An arginine in a surface loop stood out at this site on an Actinomycetes glutaredoxin: both chains of the starting antibody Fv converged on it. Every structure and outcome described here was computed, and none was measured.

Target sequence: MGEIVLYGADWCGDCRRAKAWLREHEVPFTEVDVEHDDAARDRAVEIAGGRRNIPVIVLPDGQVLVEPTNVQLAAAVNG

Starting Fv: VH: EVQLQQSGPELVKPGASVKISCKASGYTFTKYTMNWVKQSPEKSLEWIGEMIPSTGFTTYNQNFKAKATLTVDQSSSTAYMQLKSLTSEDSAVYYCARTPLSISPKGNLAMDVWGTGTTVTVSS VL: DIQMTQSPASLSASVGATVTITCRTSENIRDYLAWYQQRQGKSPQLLVYAADNLADGVPSRFSGSGSGTQYSLKINSLQSEDVARYYCQHSYNTPYTFGGGTQLEIK

Structure prediction before any mutation:
Amino acid sequence: MGEIVLYGADWCGDCRRAKAWLREHEVPFTEVDVEHDDAARDRAVEIAGGRRNIPVIVLPDGQVLVEPTNVQLAAAVNG
Amino acid sequence: EVQLQQSGPELVKPGASVKISCKASGYTFTKYTMNWVKQSPEKSLEWIGEMIPSTGFTTYNQNFKAKATLTVDQSSSTAYMQLKSLTSEDSAVYYCARTPLSISPKGNLAMDVWGTGTTVTVSS
Amino acid sequence: DIQMTQSPASLSASVGATVTITCRTSENIRDYLAWYQQRQGKSPQLLVYAADNLADGVPSRFSGSGSGTQYSLKINSLQSEDVARYYCQHSYNTPYTFGGGTQLEIK
């Protein structure tokens, strides 16, 4: 599946902001909860190169964004 | 009681290798990463790297990537750091330190428990 | 790598005084900052995490503050047991880096 994957948590403001941007621009994504799933959490940390910042967003081409701004997210999605 | 007990002091010759252990107790080993930190008079504190115990995934400070190898034995809740090709610059106290893996609103990404320290002295 | 500039390098103050140690970072670390205390001959101990959260068991005379690129550790009502070296550290991205430390003495 060529969808964006977003690793995040419900309480995370940056996660909500990124998801809102993706929905507004009709960009499909799959959300993965890292708060209640230890395996998913460890996977997100590994994908992020050791960082525990959220959201961790993986684009279909394998590009990884960690705690991106909407400007950074737009650049990655549109570029 | 949460404890990180490190192996004892090492006196080694230049060019040798040493393997330092850090045995964890009193907590769920896989809920925390394990960090290693070098303390020397010249450079104070330097982060060497960090490992996720459940997967073995390791992130290294590039300055230590050729020097240090981090491993873990989950069954004994013990982390290891091997230092190779030792020189006088490697003489220091080395600490292991854990950091929570859980992601929470308070974001405690600090090294909340430190090991007892292992002094490595590289002879001339 | 994020540079951590800690000041002062040393300071001396009387019991009962209030002291402040600062840590300036080369880029915004979004409050991913910790403070550690290291007494002579001992391992470091966590004082503050996430810029302003006091670790369990740490006396309330310690407090952290700051945001962005500038952070402070404040010690009110200084006590003789506070003689130690203090370090800031960021965990925003890798590598994690530490400040150069501040040696606190009682005069």

Antibody residues carry HC or LC for heavy or light chain, and unprefixed residues are the target's. Numbering is sequential along each chain.

That arginine, Arg52, formed a salt bridge with HC Glu50 and a backbone hydrogen bond with HC Pro100. CDR-H2 lay against the helix bearing Asp42, Val45 and Glu46, CDR-H3 reached a hydrophobic patch around Trp11, and the light chain met Asp14, Arg51, Asn53 and Glu67.

## Variant 1

HC Phe57, which rested on Glu46 and Gly49, went to Asn, and LC Tyr92, which made backbone hydrogen bonds with Arg51 and Asn53, went to Ala. Predicted binding went down sharply from the starting design, which remained the running best. No reliable pose emerged. Losing two aromatic rings plausibly removed supporting surface, though their effects could not be separated.

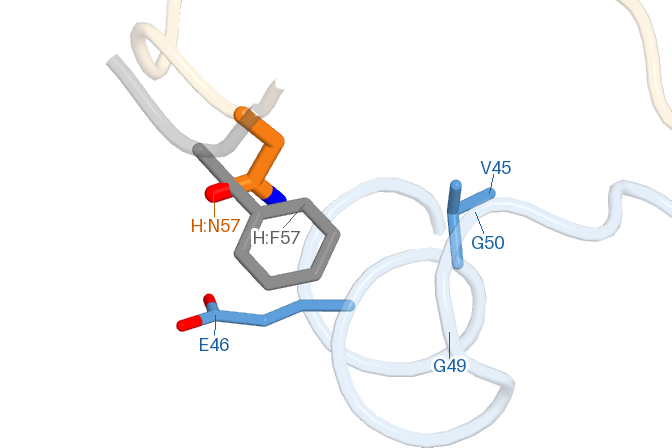
HC Phe57 to Asn, with the old side chain gray, the new one orange, and target Val45, Glu46, Gly49 and Gly50 blue. Here and below, any dashes link polar atoms that lie close in one sampled model; the text follows the consensus of the predictions, so the two can differ.

## Variant 2

HC Pro105, lying against Trp11, became Met, and LC Thr94, grazing Gly49 and Arg51, became Val. The pair was favorable for predicted binding and became the running best. HC Met105 only brushed Trp11, while LC Val94 added a light touch on Gly50. HC Thr59 settled onto Gly50 as HC Phe57 left Gly49. A better fit around this glycine loop may explain the gain.

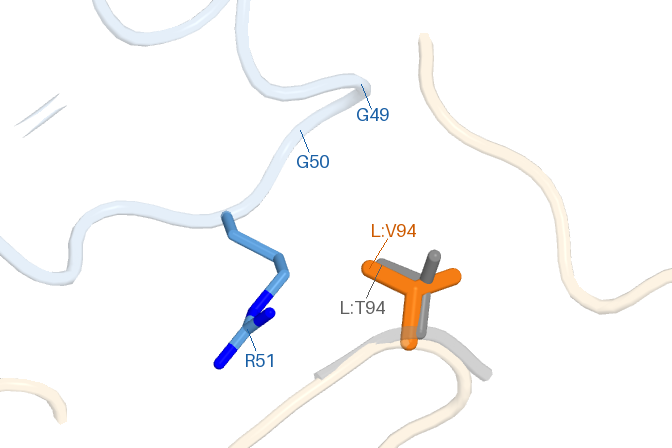
LC Thr94 to Val beside Gly49, Gly50 and Arg51.

## Variant 3

HC Phe57 to Asn came with LC Arg30 to His. The phenylalanine had leaned on Glu46, and the arginine had formed salt bridges with Asp14 and Glu67. On this target, the prediction was a severe impairment, and the edits were dropped. The complex could not be placed confidently. Histidine, shorter and mostly neutral, would probably serve those carboxylates poorly.

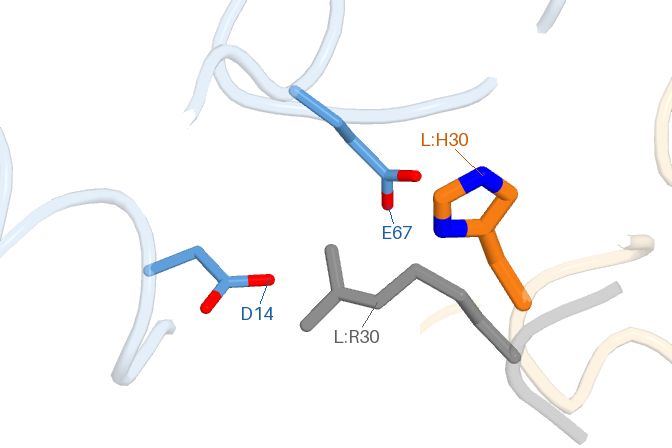
LC Arg30 to His near Asp14 and Glu67.

## Variant 4

The edits were HC Thr30 to Gln, HC Met105 to Trp and HC Lys106 to Ala. The threonine had brushed Arg41 and the methionine Trp11, while the lysine lay on Trp11 and paired with Asp14 and Glu67. Given these edits, expected binding was greatly diminished, and the running best stood. The pose was uncertain, leaving lost charge pairing and crowding near Trp11 as possible causes.

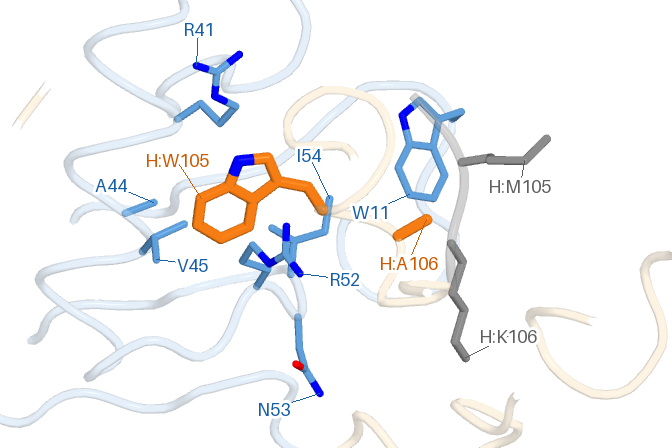
HC Met105 to Trp and HC Lys106 to Ala, overlaid on the earlier pose near Trp11, Arg41 and Arg52.

## Variant 5

HC Thr55, just reaching Asp42 and Glu46, became Val, and HC Ile103, nestled among Trp11, Val34, Arg41 and Ile54, became Leu. Computed binding went down, and neither was kept. HC Val55 pressed on Asp42. HC Leu103 retained a backbone hydrogen bond with Trp11 but traded packing against Trp11 and Ile54 for Arg52, and HC Ile52 left Val45. Moving the side chain's branch point may have filled the hydrophobic patch less well.

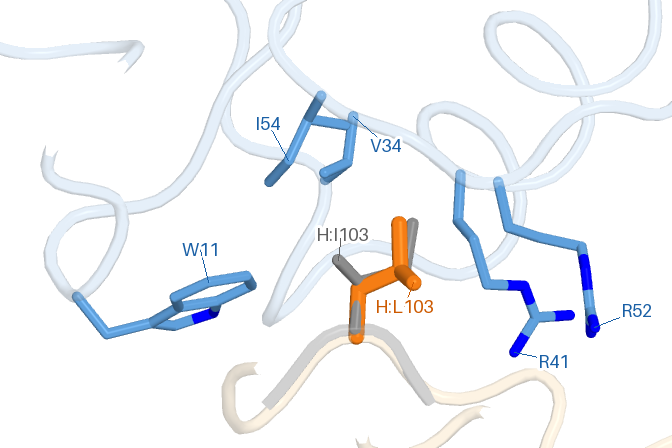
HC Ile103 to Leu among Trp11, Val34, Arg41, Arg52 and Ile54.

## Variant 6

HC Thr33, at the edge of Arg52, went to Asp, and HC Ile52, which covered Val45, went to Asn. This was strongly unfavorable for modelled binding and was set aside. There was no dependable pose to inspect. An acid near Arg52 looks attractive, but HC Glu50 already supplied one, and asparagine would likely make a poor cover for valine.

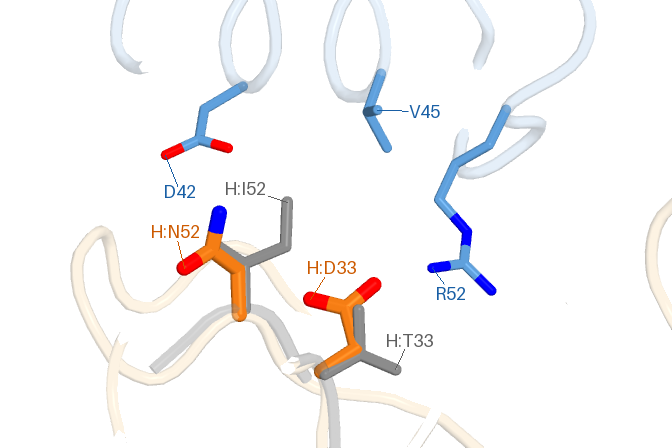
HC Ile52 to Asn and HC Thr33 to Asp, overlaid on the earlier pose near Asp42, Val45 and Arg52.

## Variant 7

HC Thr33 to Ser, HC Ile103 to Phe and HC Met105 to Pro changed, respectively, a faint contact with Arg52, the occupant of the hydrophobic patch and a faint contact with Trp11. The prediction was an improvement, giving a new running best. HC Phe103 lost the backbone bond with Trp11 but kept isoleucine's packing partners and added Arg52. The restored HC Pro105 lay against Trp11, and HC Ser33 still skimmed Arg52. The ring plausibly filled the patch more completely, although its contribution was not isolated.

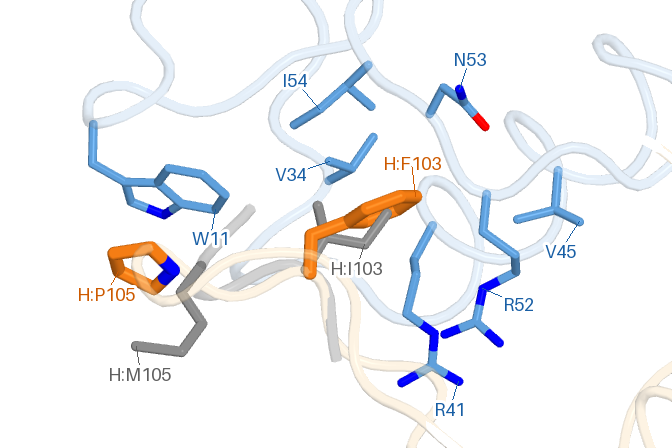
HC Ile103 to Phe and HC Met105 to Pro with Trp11, Val34, Arg41, Arg52 and Ile54.

## Variant 8

LC Tyr32, which lay against Asn53 and Glu67 and hydrogen bonded to the latter, became Arg. LC Tyr92, the backbone partner of Arg51 and Asn53, became Lys. With both edits, much weaker binding was expected, and neither was retained. LC Arg32 formed a salt bridge with Glu67, but LC Lys92 scarcely reached its former partners, and LC Asn93 and LC Val94 lost their packing. The new charge pair apparently could not offset a loosened CDR-L3.

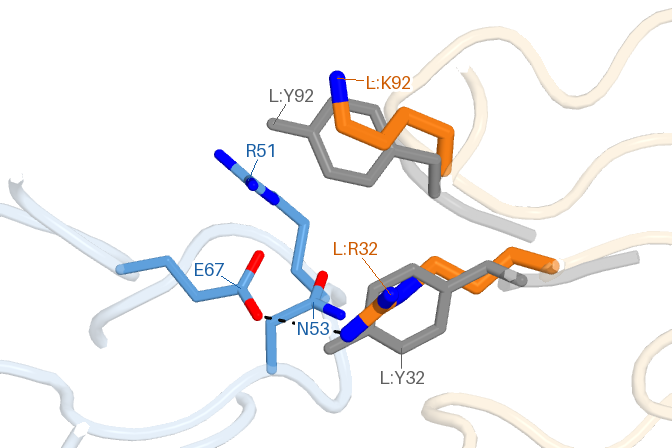
LC Tyr32 to Arg and LC Tyr92 to Lys facing Arg51, Asn53 and Glu67.

## Variant 9

HC Leu101, resting on Arg41, went to Ile, and LC Asn93, resting on Arg51, went to Thr. Predicted binding fell steeply, leaving the running best unchanged. Both new residues kept those partners, but LC Tyr32 lost Glu67 and HC Thr59 lost Gly50. The local contacts did not explain so large a drop; branching close to the backbone may have shifted the loops.

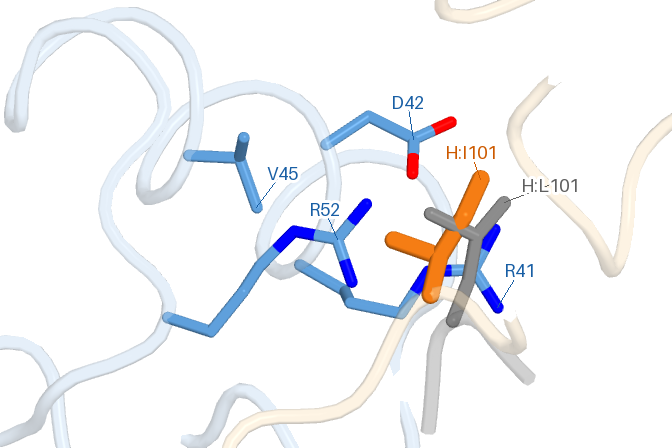
HC Leu101 to Ile near Arg41, Asp42, Val45 and Arg52.

## Variant 10

HC Leu101 to Ile, at the Arg41 contact, was combined with HC Ser102 to Glu and LC Tyr96 to Trp. The serine had grazed Arg41 and Arg52, the tyrosine Gly50 and Arg52. The set was unfavorable for computed binding and was discarded. HC Ile101 stayed on Arg41, HC Glu102 gained a backbone hydrogen bond with Arg52, and LC Trp96 brushed Arg52. LC Tyr32 again let go of Glu67, hinting that the shared isoleucine disturbed the fit at a distance.

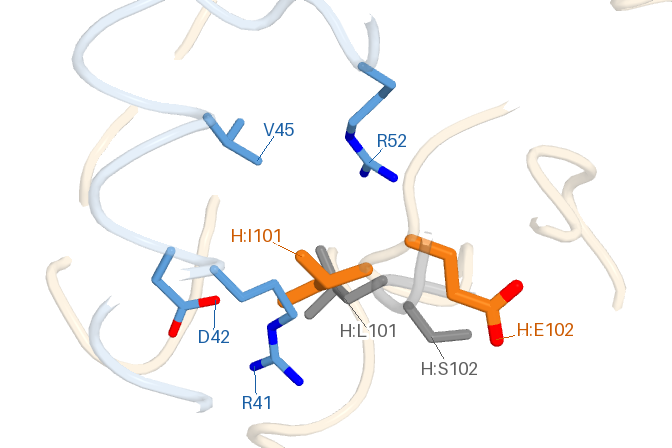
HC Leu101 to Ile and HC Ser102 to Glu near Arg41, Asp42, Val45 and Arg52.

## Variant 11

HC Thr59, seated on Gly50, became Asp, and LC Tyr92, with its backbone bonds to Arg51 and Asn53, became Phe. A large impairment was predicted, so the running best held. No trustworthy pose was found. Burying a carboxylate against glycine could be costly, though a role for the missing tyrosine hydroxyl could not be excluded.

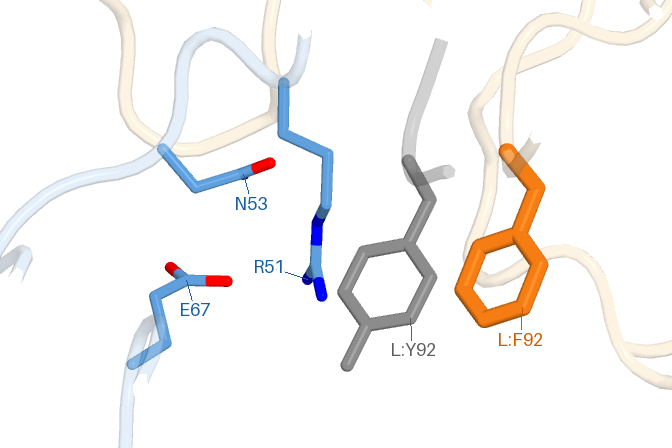
LC Tyr92 to Phe beside Arg51, Asn53 and Glu67.

## Variant 12

HC Pro53, which had no lasting target contact, went to Thr, and HC Thr55, which grazed Asp42, went to Ser. Given this pair, improved binding was expected, and it became the running best. HC Ser55 hydrogen bonded to Glu46, while HC Thr53 still had no steady partner. A small hydroxyl probably suited this acidic edge, and removing proline may have helped the loop present it.

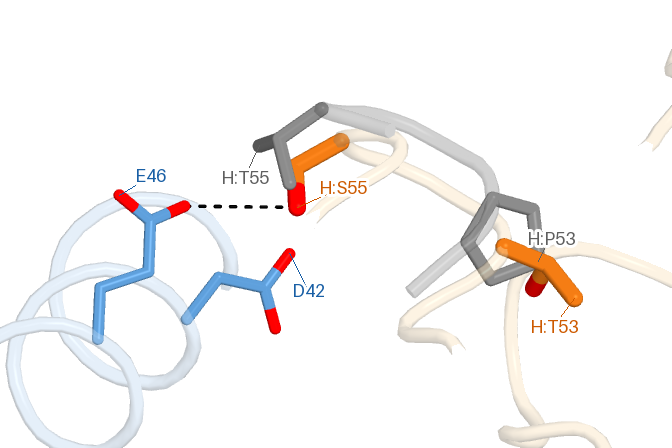
HC Thr55 to Ser and HC Pro53 to Thr with Asp42 and Glu46.

## Variant 13

HC Ser54, hydrogen bonded to Asp42, became His, and HC Leu101, against Arg41, became Asn. Modelled binding went down, and the edits were not kept. HC His54 preserved its bond, and HC Asn101 stayed on Arg41 while adding hydrogen bonds with Arg41, Asp42 and Arg52. However, HC Pro100 lost its backbone bond with Arg52. Polar groups must shed water to pair up, and the new bonds perhaps failed to repay that cost.

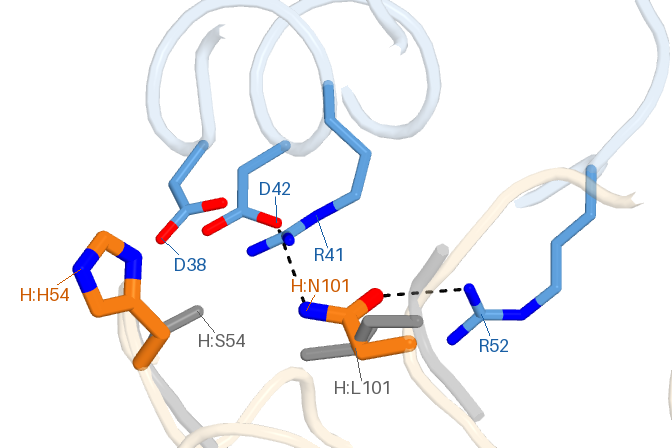
HC Leu101 to Asn and HC Ser54 to His near Asp38, Arg41, Asp42 and Arg52.

## Variant 14

HC Ser33, lightly touching Arg52, went to Val, and LC Arg30, paired with Asp14 and Glu67, went to Ile. These edits were highly unfavorable for predicted binding and were dropped. The pose was unresolved, but isoleucine cannot form salt bridges, making their loss a likely contributor.

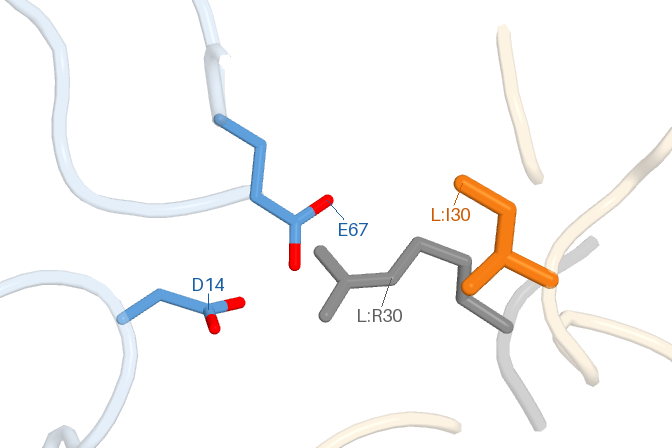
LC Arg30 to Ile near Asp14 and Glu67.

## Variant 15

The edits were HC Phe57 to Pro, HC Thr99 to Phe and LC Arg30 to Tyr. The old residues had, respectively, leaned on Glu46, grazed Arg52 and bridged Asp14 and Glu67. The computed result was a major impairment, and the running best stayed. HC Pro57 still met Glu46 and HC Phe99 pressed on Arg52, but LC Tyr30 found no steady partner and LC Tyr32 lost Glu67. Releasing the acidic pair probably outweighed the added packing.

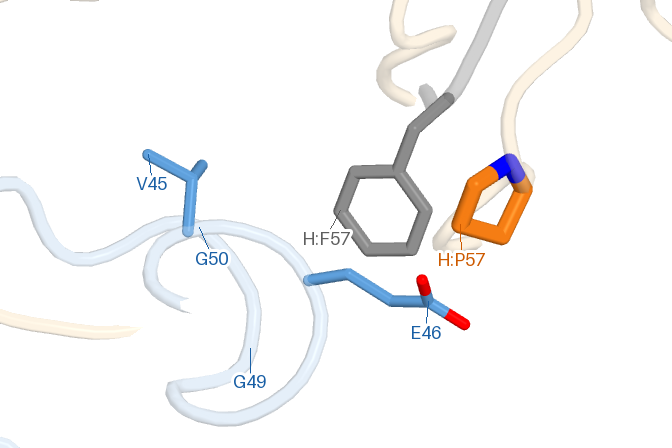
HC Phe57 to Pro beside Val45, Glu46, Gly49 and Gly50.

## Variant 16

HC Thr30, grazing Arg41, became Glu; HC Phe57, on Glu46, became Lys; and HC Ser104, grazing Trp11, became Leu. Given these edits, far weaker binding was expected, and none was carried forward. No convincing pose emerged despite the seemingly complementary charges. Every variant that replaced HC Phe57 fared much worse, suggesting that its ring mattered, although it was never edited alone.

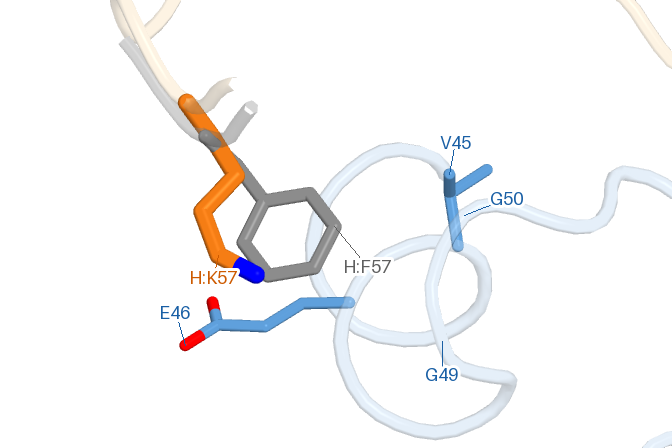
HC Phe57 to Lys beside Val45, Glu46, Gly49 and Gly50.

## The resulting design

Variant 12 was the overall best, with far better predicted binding than the start and a confidently modelled interface. It carried HC Thr33 to Ser, HC Pro53 to Thr, HC Thr55 to Ser, HC Ile103 to Phe and LC Thr94 to Val.

Final Fv: VH: EVQLQQSGPELVKPGASVKISCKASGYTFTKYSMNWVKQSPEKSLEWIGEMITSSGFTTYNQNFKAKATLTVDQSSSTAYMQLKSLTSEDSAVYYCARTPLSFSPKGNLAMDVWGTGTTVTVSS VL: DIQMTQSPASLSASVGATVTITCRTSENIRDYLAWYQQRQGKSPQLLVYAADNLADGVPSRFSGSGSGTQYSLKINSLQSEDVARYYCQHSYNVPYTFGGGTQLEIK

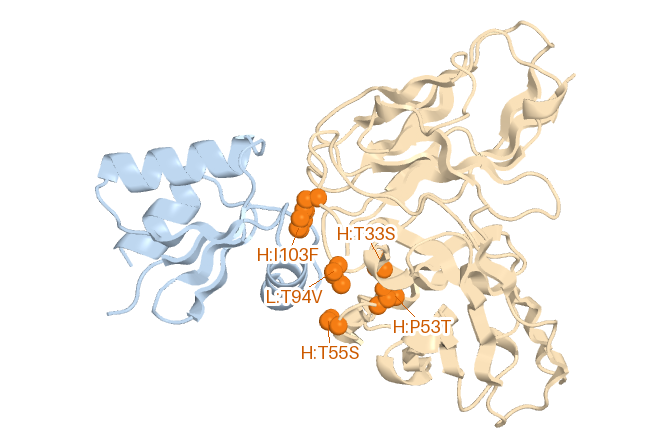
The whole final complex, with the target pale blue, the binder pale orange and side chains that differ from the start as orange spheres.

## What the target wants

Because edits always came in groups, preferences at single positions remain inferences. In CDR-H3, the predictions favored an aromatic HC Phe103 across Trp11, Val34 and Ile54, flanked by HC Pro105 on Trp11 and HC Leu101 on Arg41. Arg52 stayed held by the acidic HC Glu50 and the backbone of HC Pro100.

Along the helix, they favored small hydroxyls, HC Ser54 and HC Ser55, for Asp42 and Glu46, between the hydrophobic HC Ile52 and HC Phe57. Compact, uncharged HC Thr59 and LC Val94 suited Gly50. The favored light chain offered a positive LC Arg30 to Asp14 and Glu67, LC Tyr32 as a hydrogen bond partner for Glu67, and LC Tyr92 and LC Asn93 along the Arg51 loop.

The predictions disfavored variants that replaced HC Phe57, HC Leu101, LC Arg30 or LC Tyr92, or put aspartate at HC position 33 or 59. Extra salt bridges or hydrogen bonds brought no predicted benefit in variants that gave up the existing hydrogen bonds to Arg51, Arg52, Asn53 or Glu67.